A binder for this site on the DUF1918 domain-containing protein from Streptomycetaceae had to handle mixed chemistry: exposed leucines and methionines lay among glutamines, charged side chains and open backbone groups. Covering the greasy surface meant also stripping water from polar neighbours, which then needed new partners.

The target sequence was: MYREGDYVEPVDEKVRAVRHPGQILMAQPLPTGLRLTVQPFDGGLMWAMPSDSVRRAQPPPTPNP

The starting binder, a nanobody, was: EVQLLESGGGEVQPGGSLRLSCAASGFTLSNYIMSWYRQAPGKQREWVSIINDRGSTDYAESVKGRFTISRDNAKNTLYLQMSSLRAEDTAVYYCARISFRYRGGRRTRIYRYWGQGTLVTVKP

Backbone model:
């Protein structure tokens, strides 16, 4: 089950090209599942997708100091 | 210290409009992800809207198309413009700053700093 703070990315390769991996900020319950609002690690625009259309992702390494 | 002070609540007729304000102090609002929540009597607090530091926004499905989140960086203030108000929008509205906890230089957890709330009542 997905929770706030989890790292996710879209399952579909073509969608991943524009909706980059990120961290769940909101998990809104819907009758058929969750709607996830995601903040990309690269600081880009937030995106939202149904929970059945994402998979777990690894966070990127942090930049060196 | 971090403080968030909501204002602009009141009574309004169905179909009416209100603009809520959230004055921030102790931090630069435009550097953070900010959000609005609401809590109706006897219910759990629910998310309403969110805006990130780049101006990207999202909304709960129940308010999409009727509410607009925005900010004024010069005034260090977050806004929620509400229109087409309905009885089910009656609630105490809270703004929140979303913050990240880091472990080993990696972002791991989210937590929130809350304001005190402002009451919106939409008459039946």
């Amino acid at each position: 089950m997905y929770r706030e703070g989890d790292y996710v990315e879209p399952v579909d390769e073509k969608v991943r090209a524009v909706r980059h991996p990120g961290q769940i900020l909101m998990a809104q319950p819907l009758p058929t599942g969750l709607r996830l609002t995601v903040q990309p690690f690269d600081g880009g625009l937030m995106w939202a997708m149904p929970s059945d259309s994402v998979r777990r992702a690894q966070p990127p390494p942090t930049p060196n100091p | 210290e971090v403080q968030l002070l909501e204002s602009g609540g009141g009574e309004v007729q169905p179909g009416g409009s209100l603009r809520l304000s959230c004055a921030a102090s102790g931090f630069t609002l435009s550097n953070y992800i900010m959000s609005w929540y609401r809590q109706a009597p006897g219910k759990q607090r629910e998310w309403v809207s969110i805006i990130n530091d780049r101006g990207s926004t999202d909304y709960a499905e129940s308010v999409k198309g009727r509410f607009t989140i925005s900010r004024d960086n010069a005034k260090n203030t977050l806004y929620l413009q509400m229109s087409s108000l309905r009885a089910e929008d009656t609630a105490v509205y809270y703004c929140a700053r979303i913050s990240f906890r880091y472990r080993g230089g990696r972002r791991t957890r989210i937590y929130r700093y809350w304001g005190q709330g402002t009451l919106v009542t939409v008459k039946p």

Nothing was measured in a lab: all structures were modelled, and each effect was judged from the computed interface. Numbering ran sequentially along each chain, without an antibody scheme. Residues below belong to the binder unless marked as the target's, and the parent sequence means the best design at that point.

The first mutant carried T57V in the binding loop CDR2, where the threonine only grazed target M46. Predicted affinity held about level, and the parent sequence stayed. Valine made the same faint contact, suggesting that the hydroxyl had contributed little.

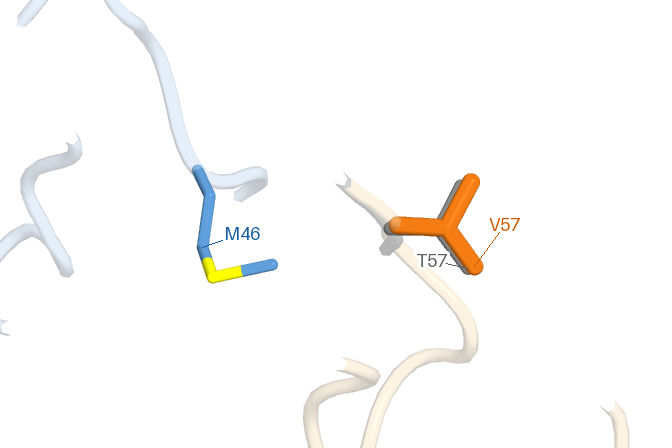
T57V is shown near target M46, with the old side chain gray, the new one orange and the target blue. Throughout, dashed lines are the polar contacts of just the one model drawn; the text counts only contacts that most of the models share.

N52Y, F100W and T108S came together. N52 hydrogen-bonded to target Q39 and the G44 backbone and lay against target M46. In CDR3, F100 rested on target Q23 and L25, while T108 skimmed target G5, Y7 and Q23. Predicted affinity fell sharply, and the mutant could not be placed reliably. The larger rings may have crowded the interface, but their effects were not separated.

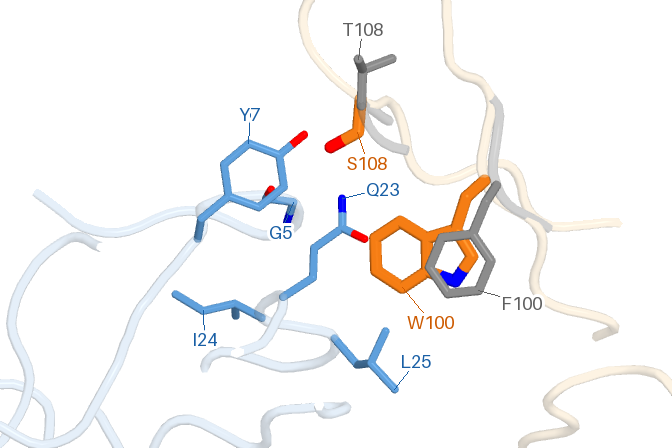
F100W and T108S are overlaid on the parent pose near target Y7, Q23 and L25.

I98E replaced a CDR3 isoleucine at the fringe of target M26. This lowered predicted affinity and left the binding geometry uncertain. A carboxylate probably paid a penalty for shedding water beside a nonpolar patch.

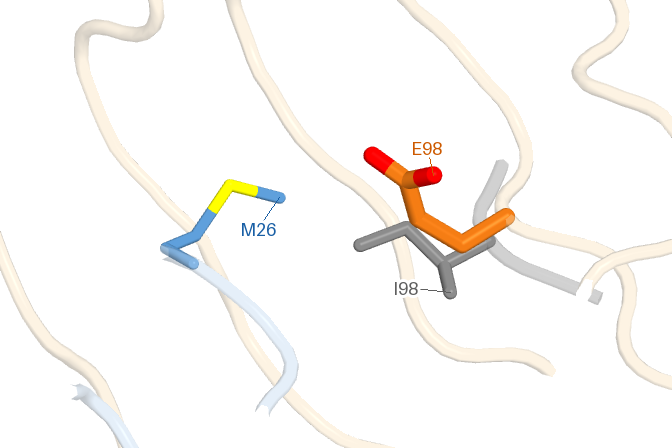
I98E appears beside target M26.

Another mutant combined S56M, D58S and R107E. S56 touched target L45 and hydrogen-bonded to the target M46 backbone. D58 formed a salt bridge with target R35 and a hydrogen bond with target T37. R107 bonded to target Q23 and, through its backbone, to target Y7. A steep fall in predicted affinity followed, with no dependable model of the complex. Any of these polar links could have mattered.

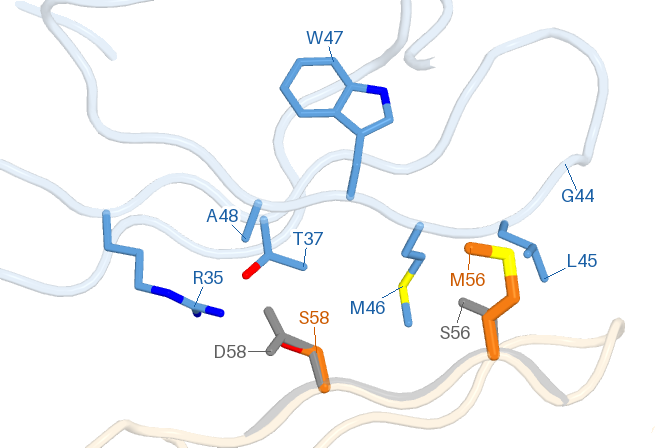
D58S and S56M are overlaid on the parent pose near target R35, T37, L45 and M46.

D58S was then tried alone, removing the carboxylate that faced target R35 and T37. Predicted affinity again fell far, and no convincing pose emerged. This mutation was therefore damaging by itself, probably because a short, neutral serine could not pair with the arginine as aspartate had.

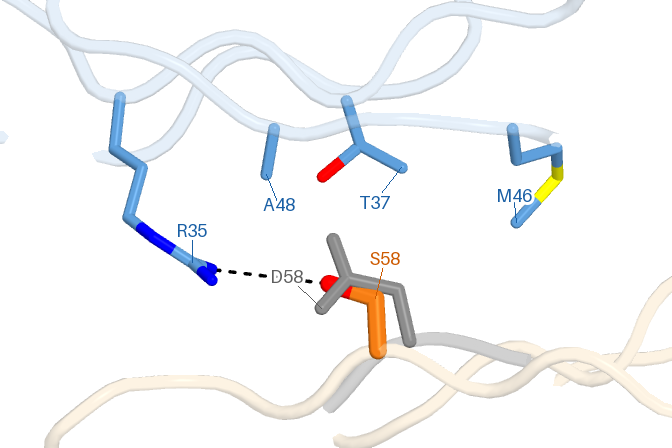
D58S is shown with target R35, T37, M46 and A48.

D58G, I110V and R112P changed that same aspartate, an isoleucine lying on target L25, and an arginine salt-bridged to target E4. The loss in predicted affinity was large, and the new contacts were unresolved. Removing charge pairs from both CDR2 and CDR3 was a plausible cause, though proline may also have distorted the loop.

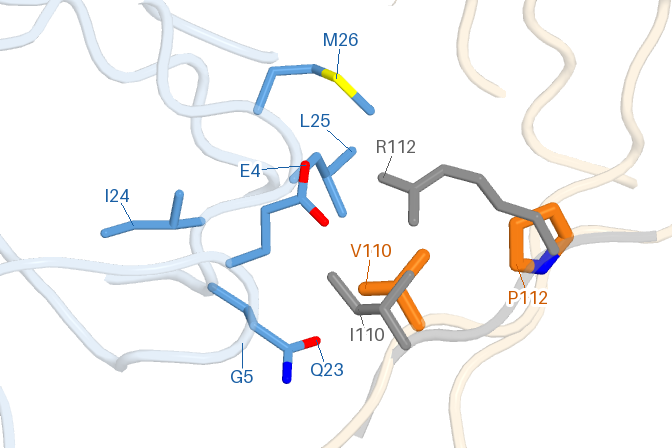
I110V and R112P appear near target E4, Q23 and L25.

Next came N52Y, D58Y and R112H, at the partners of target Q39, R35 and E4, respectively. Predicted affinity dropped heavily, without a trustworthy pose. Blame could not be divided, but the result fitted a need for negative charge at position 58.

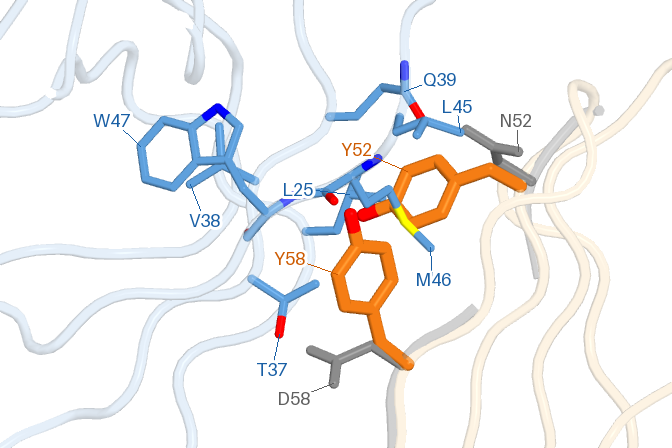
N52Y and D58Y are overlaid on the parent pose near target T37, Q39 and M46.

L29I altered a CDR1 residue with no lasting target contact, and R107L accompanied it, replacing the arginine that engaged target Y7 and Q23. Predicted affinity fell, and the binder's placement became doubtful. Leucine's side chain could not hydrogen-bond to target Q23, although an indirect effect of L29I remained possible.

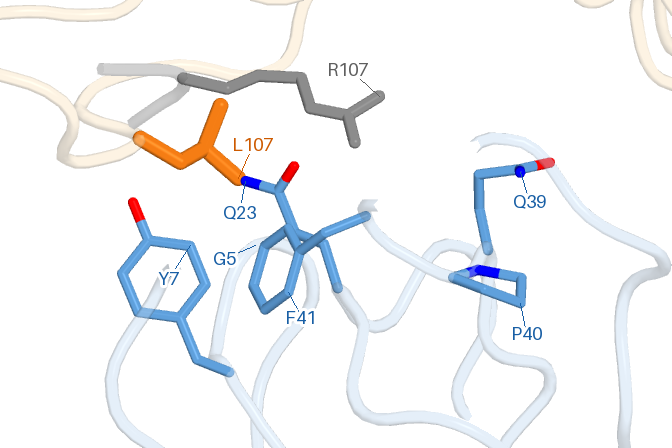
R107L is overlaid on the parent pose near target Y7, Q23 and F41.

N52S, Y59G and R109N changed the asparagine bonded to target Q39 and G44, a tyrosine brushing target R35, and an arginine brushing target Q23. Predicted affinity scarcely moved, so the starting design remained the parent sequence. S52 lost the hydrogen bonds but stayed against target M46, G59 grazed target Q28 and R35, and N109 made no stable contact. Framework residue E61 gained packing with target L30, which may have offset the losses.

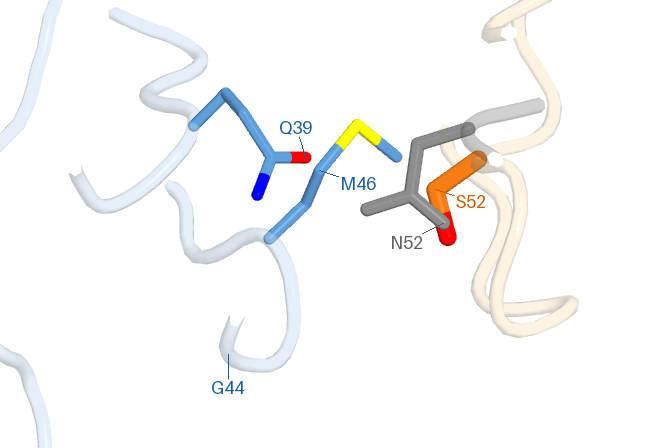
N52S is shown with target Q39, G44 and M46.

I98F returned to the isoleucine that just reached target M26. Predicted affinity rose, and the mutation entered the parent sequence. F98 settled against target L25, while I110 lost its packing there. Together with I98E, this suggested that the spot suited a nonpolar side chain, with a ring covering it better than isoleucine.

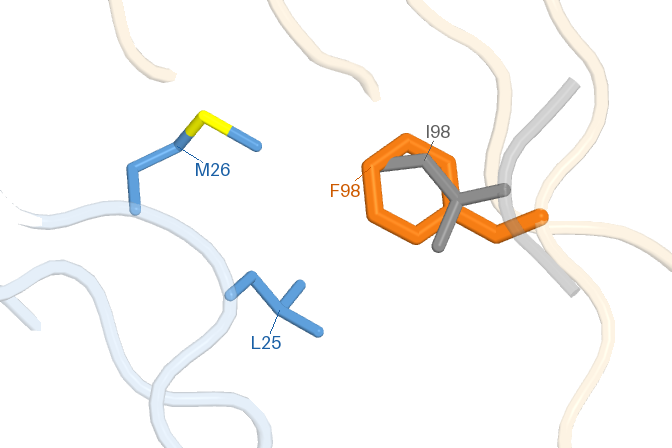
I98F appears beside target L25 and M26.

I33L and I50M changed residues that both pressed on target L25, with I33 also meeting target Q39 and I50 meeting target M46. Predicted affinity plunged, and no reliable complex was found. Both replacements were still hydrophobic, so shape probably mattered at one or both positions.

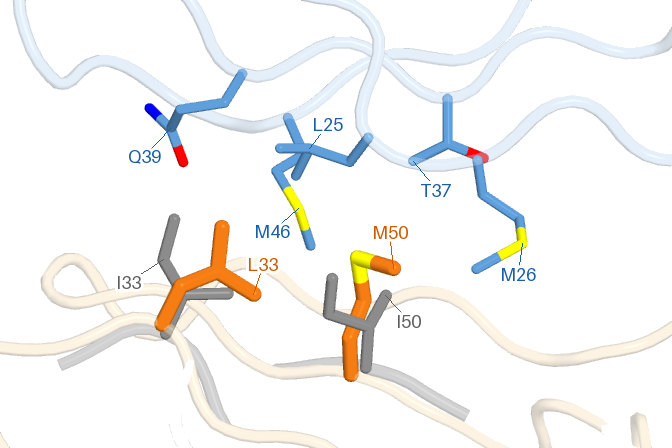
I50M and I33L are shown near target L25, Q39 and M46.

S56R replaced the serine nestled against target L45 and M46 and bonded to the latter's backbone. The mutant suffered a large fall in predicted affinity and had no settled pose. Arginine was probably too long for a place where a small hydroxyl reached the target's main chain.

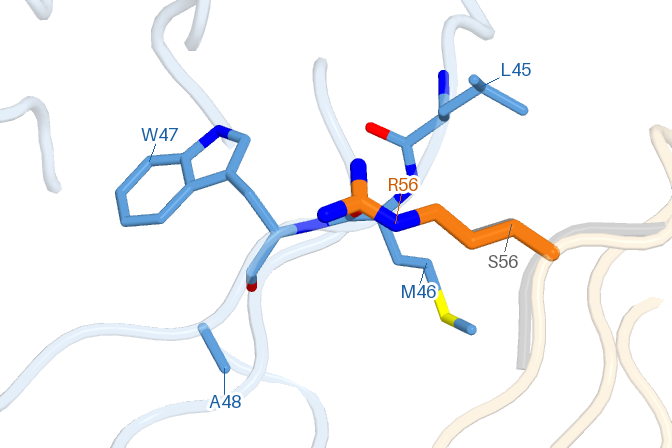
S56R is overlaid on the parent pose beside target L45, M46, W47 and A48.

N52G, Y59F and R112Q were tested together. N52 still bonded to target Q39 and G44, Y59 lightly touched target Q28 and R35, and R112 paired with target E4. Predicted affinity declined. F59 behaved like the tyrosine, but G52 only grazed target M46 and Q112 lost the salt bridge, making the missing polar contacts the likeliest explanation.

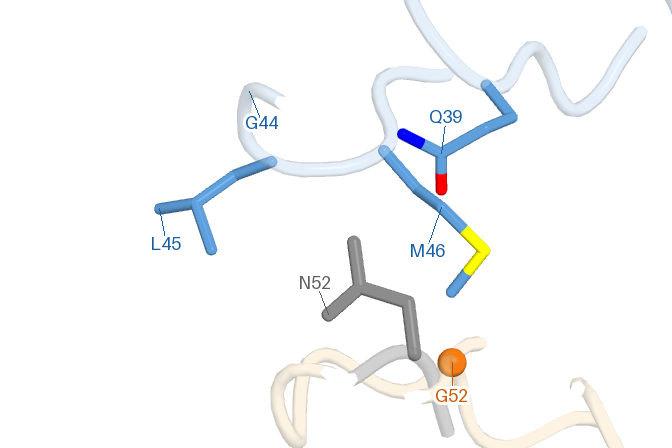
N52G appears with target Q39, G44, L45 and M46.

R54I, F100T and I110P spanned CDR2 and CDR3. R54 bonded to the target G43 backbone and lay on target G44, F100 covered target L25, and I110 now only skirted target G5 and Q23 through L25. Predicted affinity went up, and all three mutations were carried forward. I54 packed against target G44 and L45, T100 just reached target Q23, and P110 met target E4. The T108 backbone gained a bond to target Q23 and E61 reached target L30, while S56 lost its packing with target M46. Added hydrophobic contact and a reshaped CDR3 may both have helped.

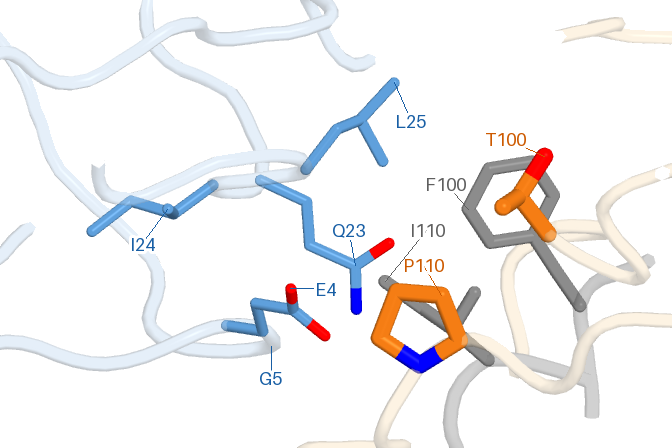
I110P and F100T are shown near target E4, Q23 and L25.

N52T altered only the asparagine held among target Q39, G44 and M46. Predicted affinity fell steeply, leaving no credible pose. Since serine had been tolerated without the hydrogen bonds, albeit in another background, threonine's branched shape may have been the greater difficulty.

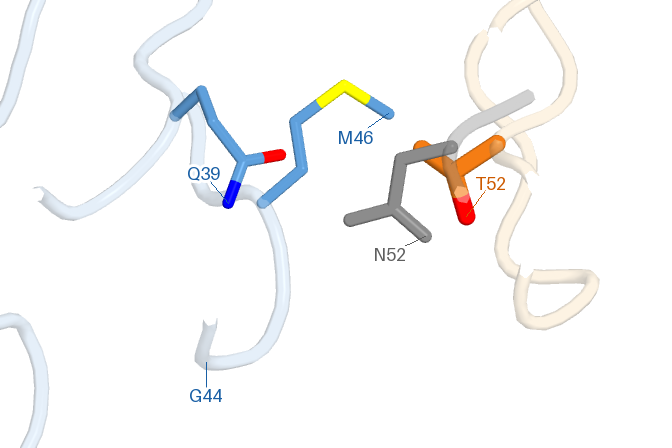
N52T appears among target Q39, G44 and M46.

Y59W and T108A replaced a tyrosine in slight contact with target R35 and a threonine whose backbone bonded to target Q23. A rise in predicted affinity made this mutant the parent sequence. The W59 backbone bonded to target Q28, and the A108 backbone to target G5, Y7 and Q23. Y102 gained packing with target Q23, the R103 backbone bonded to target Y7, and S56 again pressed on target M46. E61 lost its packing with target Q28 and its salt bridge to target R35, but K64 no longer sat near that arginine's like charge. The new bonds involved the main chain, suggesting better-seated loops, though neither mutation was isolated.

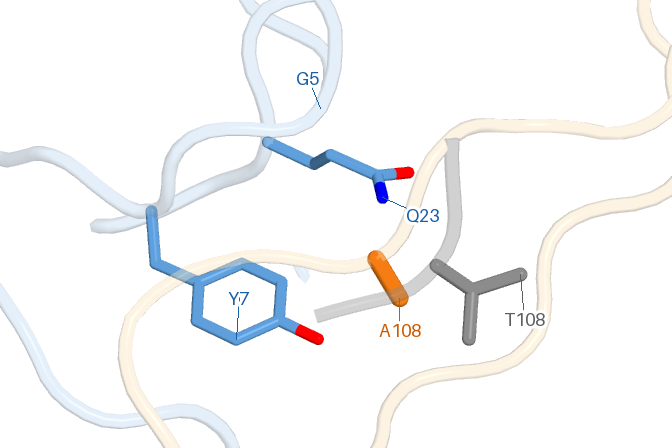
T108A is shown with target G5, Y7 and Q23.

I51L and G105H changed residues on the margins, I51 near target M46 and G105 near target Y7, Q58 and P59. Predicted affinity came out far lower. L51 had no persistent contact, and H105 brushed target P60 and P61. Y102 left target F41, and the backbones of R103 and R106 lost their bonds to target Y7. Glycine may have allowed a loop shape that histidine could not adopt, although I51L could also have contributed.

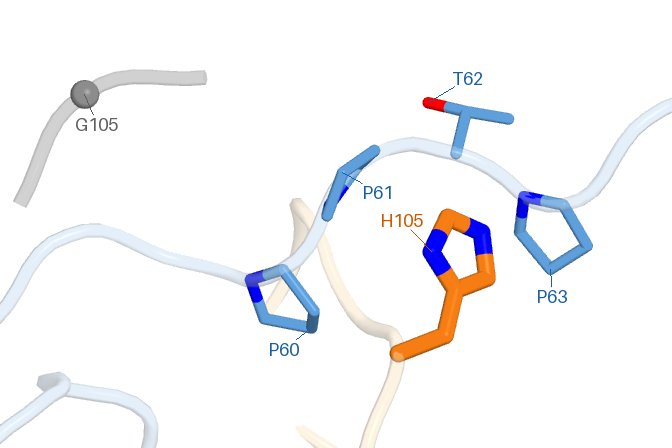
G105H is shown near target P60 through P63, with the old binder overlaid on the new pose.

I54N, W59Y and R107L were combined. I54 lay on target G44 and L45, and the W59 backbone bonded to target Q28. R107 by now ran along target R3, G5 and D6, bonding to the target E4 backbone and forming a salt bridge with target D6, despite the like charge of target R3. Predicted affinity fell a long way, and the model offered no firm pose. Lost hydrophobic packing and lost charge pairing were both plausible causes.

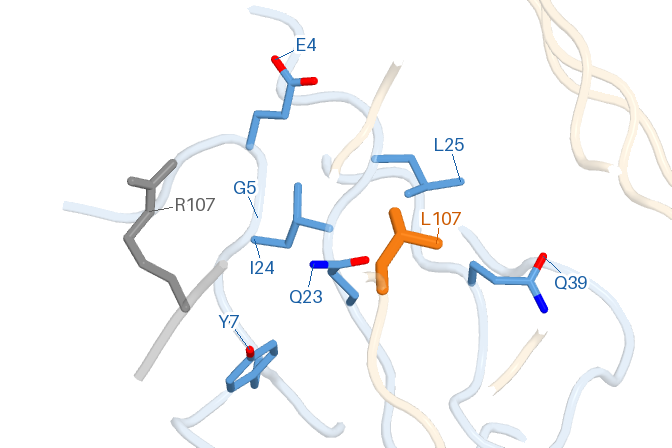
R107L is overlaid on the parent pose near target E4, G5, Y7 and Q23.

The best design overall carried R54I, Y59W, I98F, F100T, T108A and I110P. Its interface was modelled with confidence, and its predicted affinity stood far above that of the start.

Its sequence was: EVQLLESGGGEVQPGGSLRLSCAASGFTLSNYIMSWYRQAPGKQREWVSIINDIGSTDWAESVKGRFTISRDNAKNTLYLQMSSLRAEDTAVYYCARFSTRYRGGRRARPYRYWGQGTLVTVKP

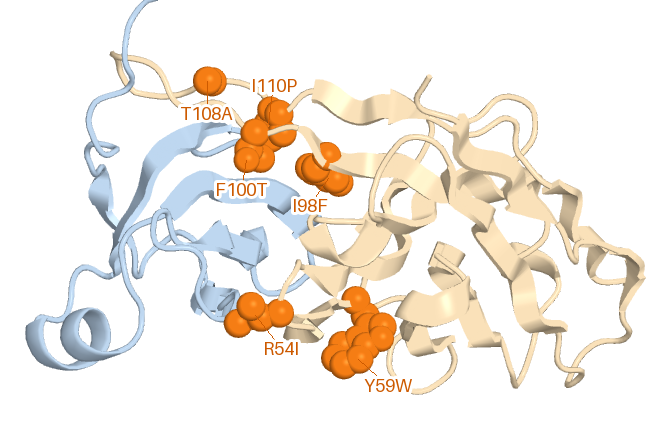
The whole final complex shows the target in pale blue, the binder in pale orange and the mutated side chains as orange spheres.

For this target, the predictions favored a closely fitted hydrophobic centre, with I33, W47, I50 and an aromatic F98 covering target L25, M26 and M46, and I54 extending it to target L45. Around that centre they favored aspartate at 58 for target R35 and T37, a small hydrogen-bonding serine at 56, and asparagine at 52, where serine was tolerated in one combination. The preferred CDR3 offered backbone bonds from positions 103, 106 and 108 to the target's G5, Y7 and Q23 region, rested Y102 against target F41, and placed R107 and R112 opposite target D6 and E4.

The predictions argued against removing the charge at 58, putting an acid at 98, a long side chain at 56 or threonine at 52. Less directly, the combined mutants cautioned against reshaping I33 and I50, adding a ring at 52, or giving up G105, R107 or R112.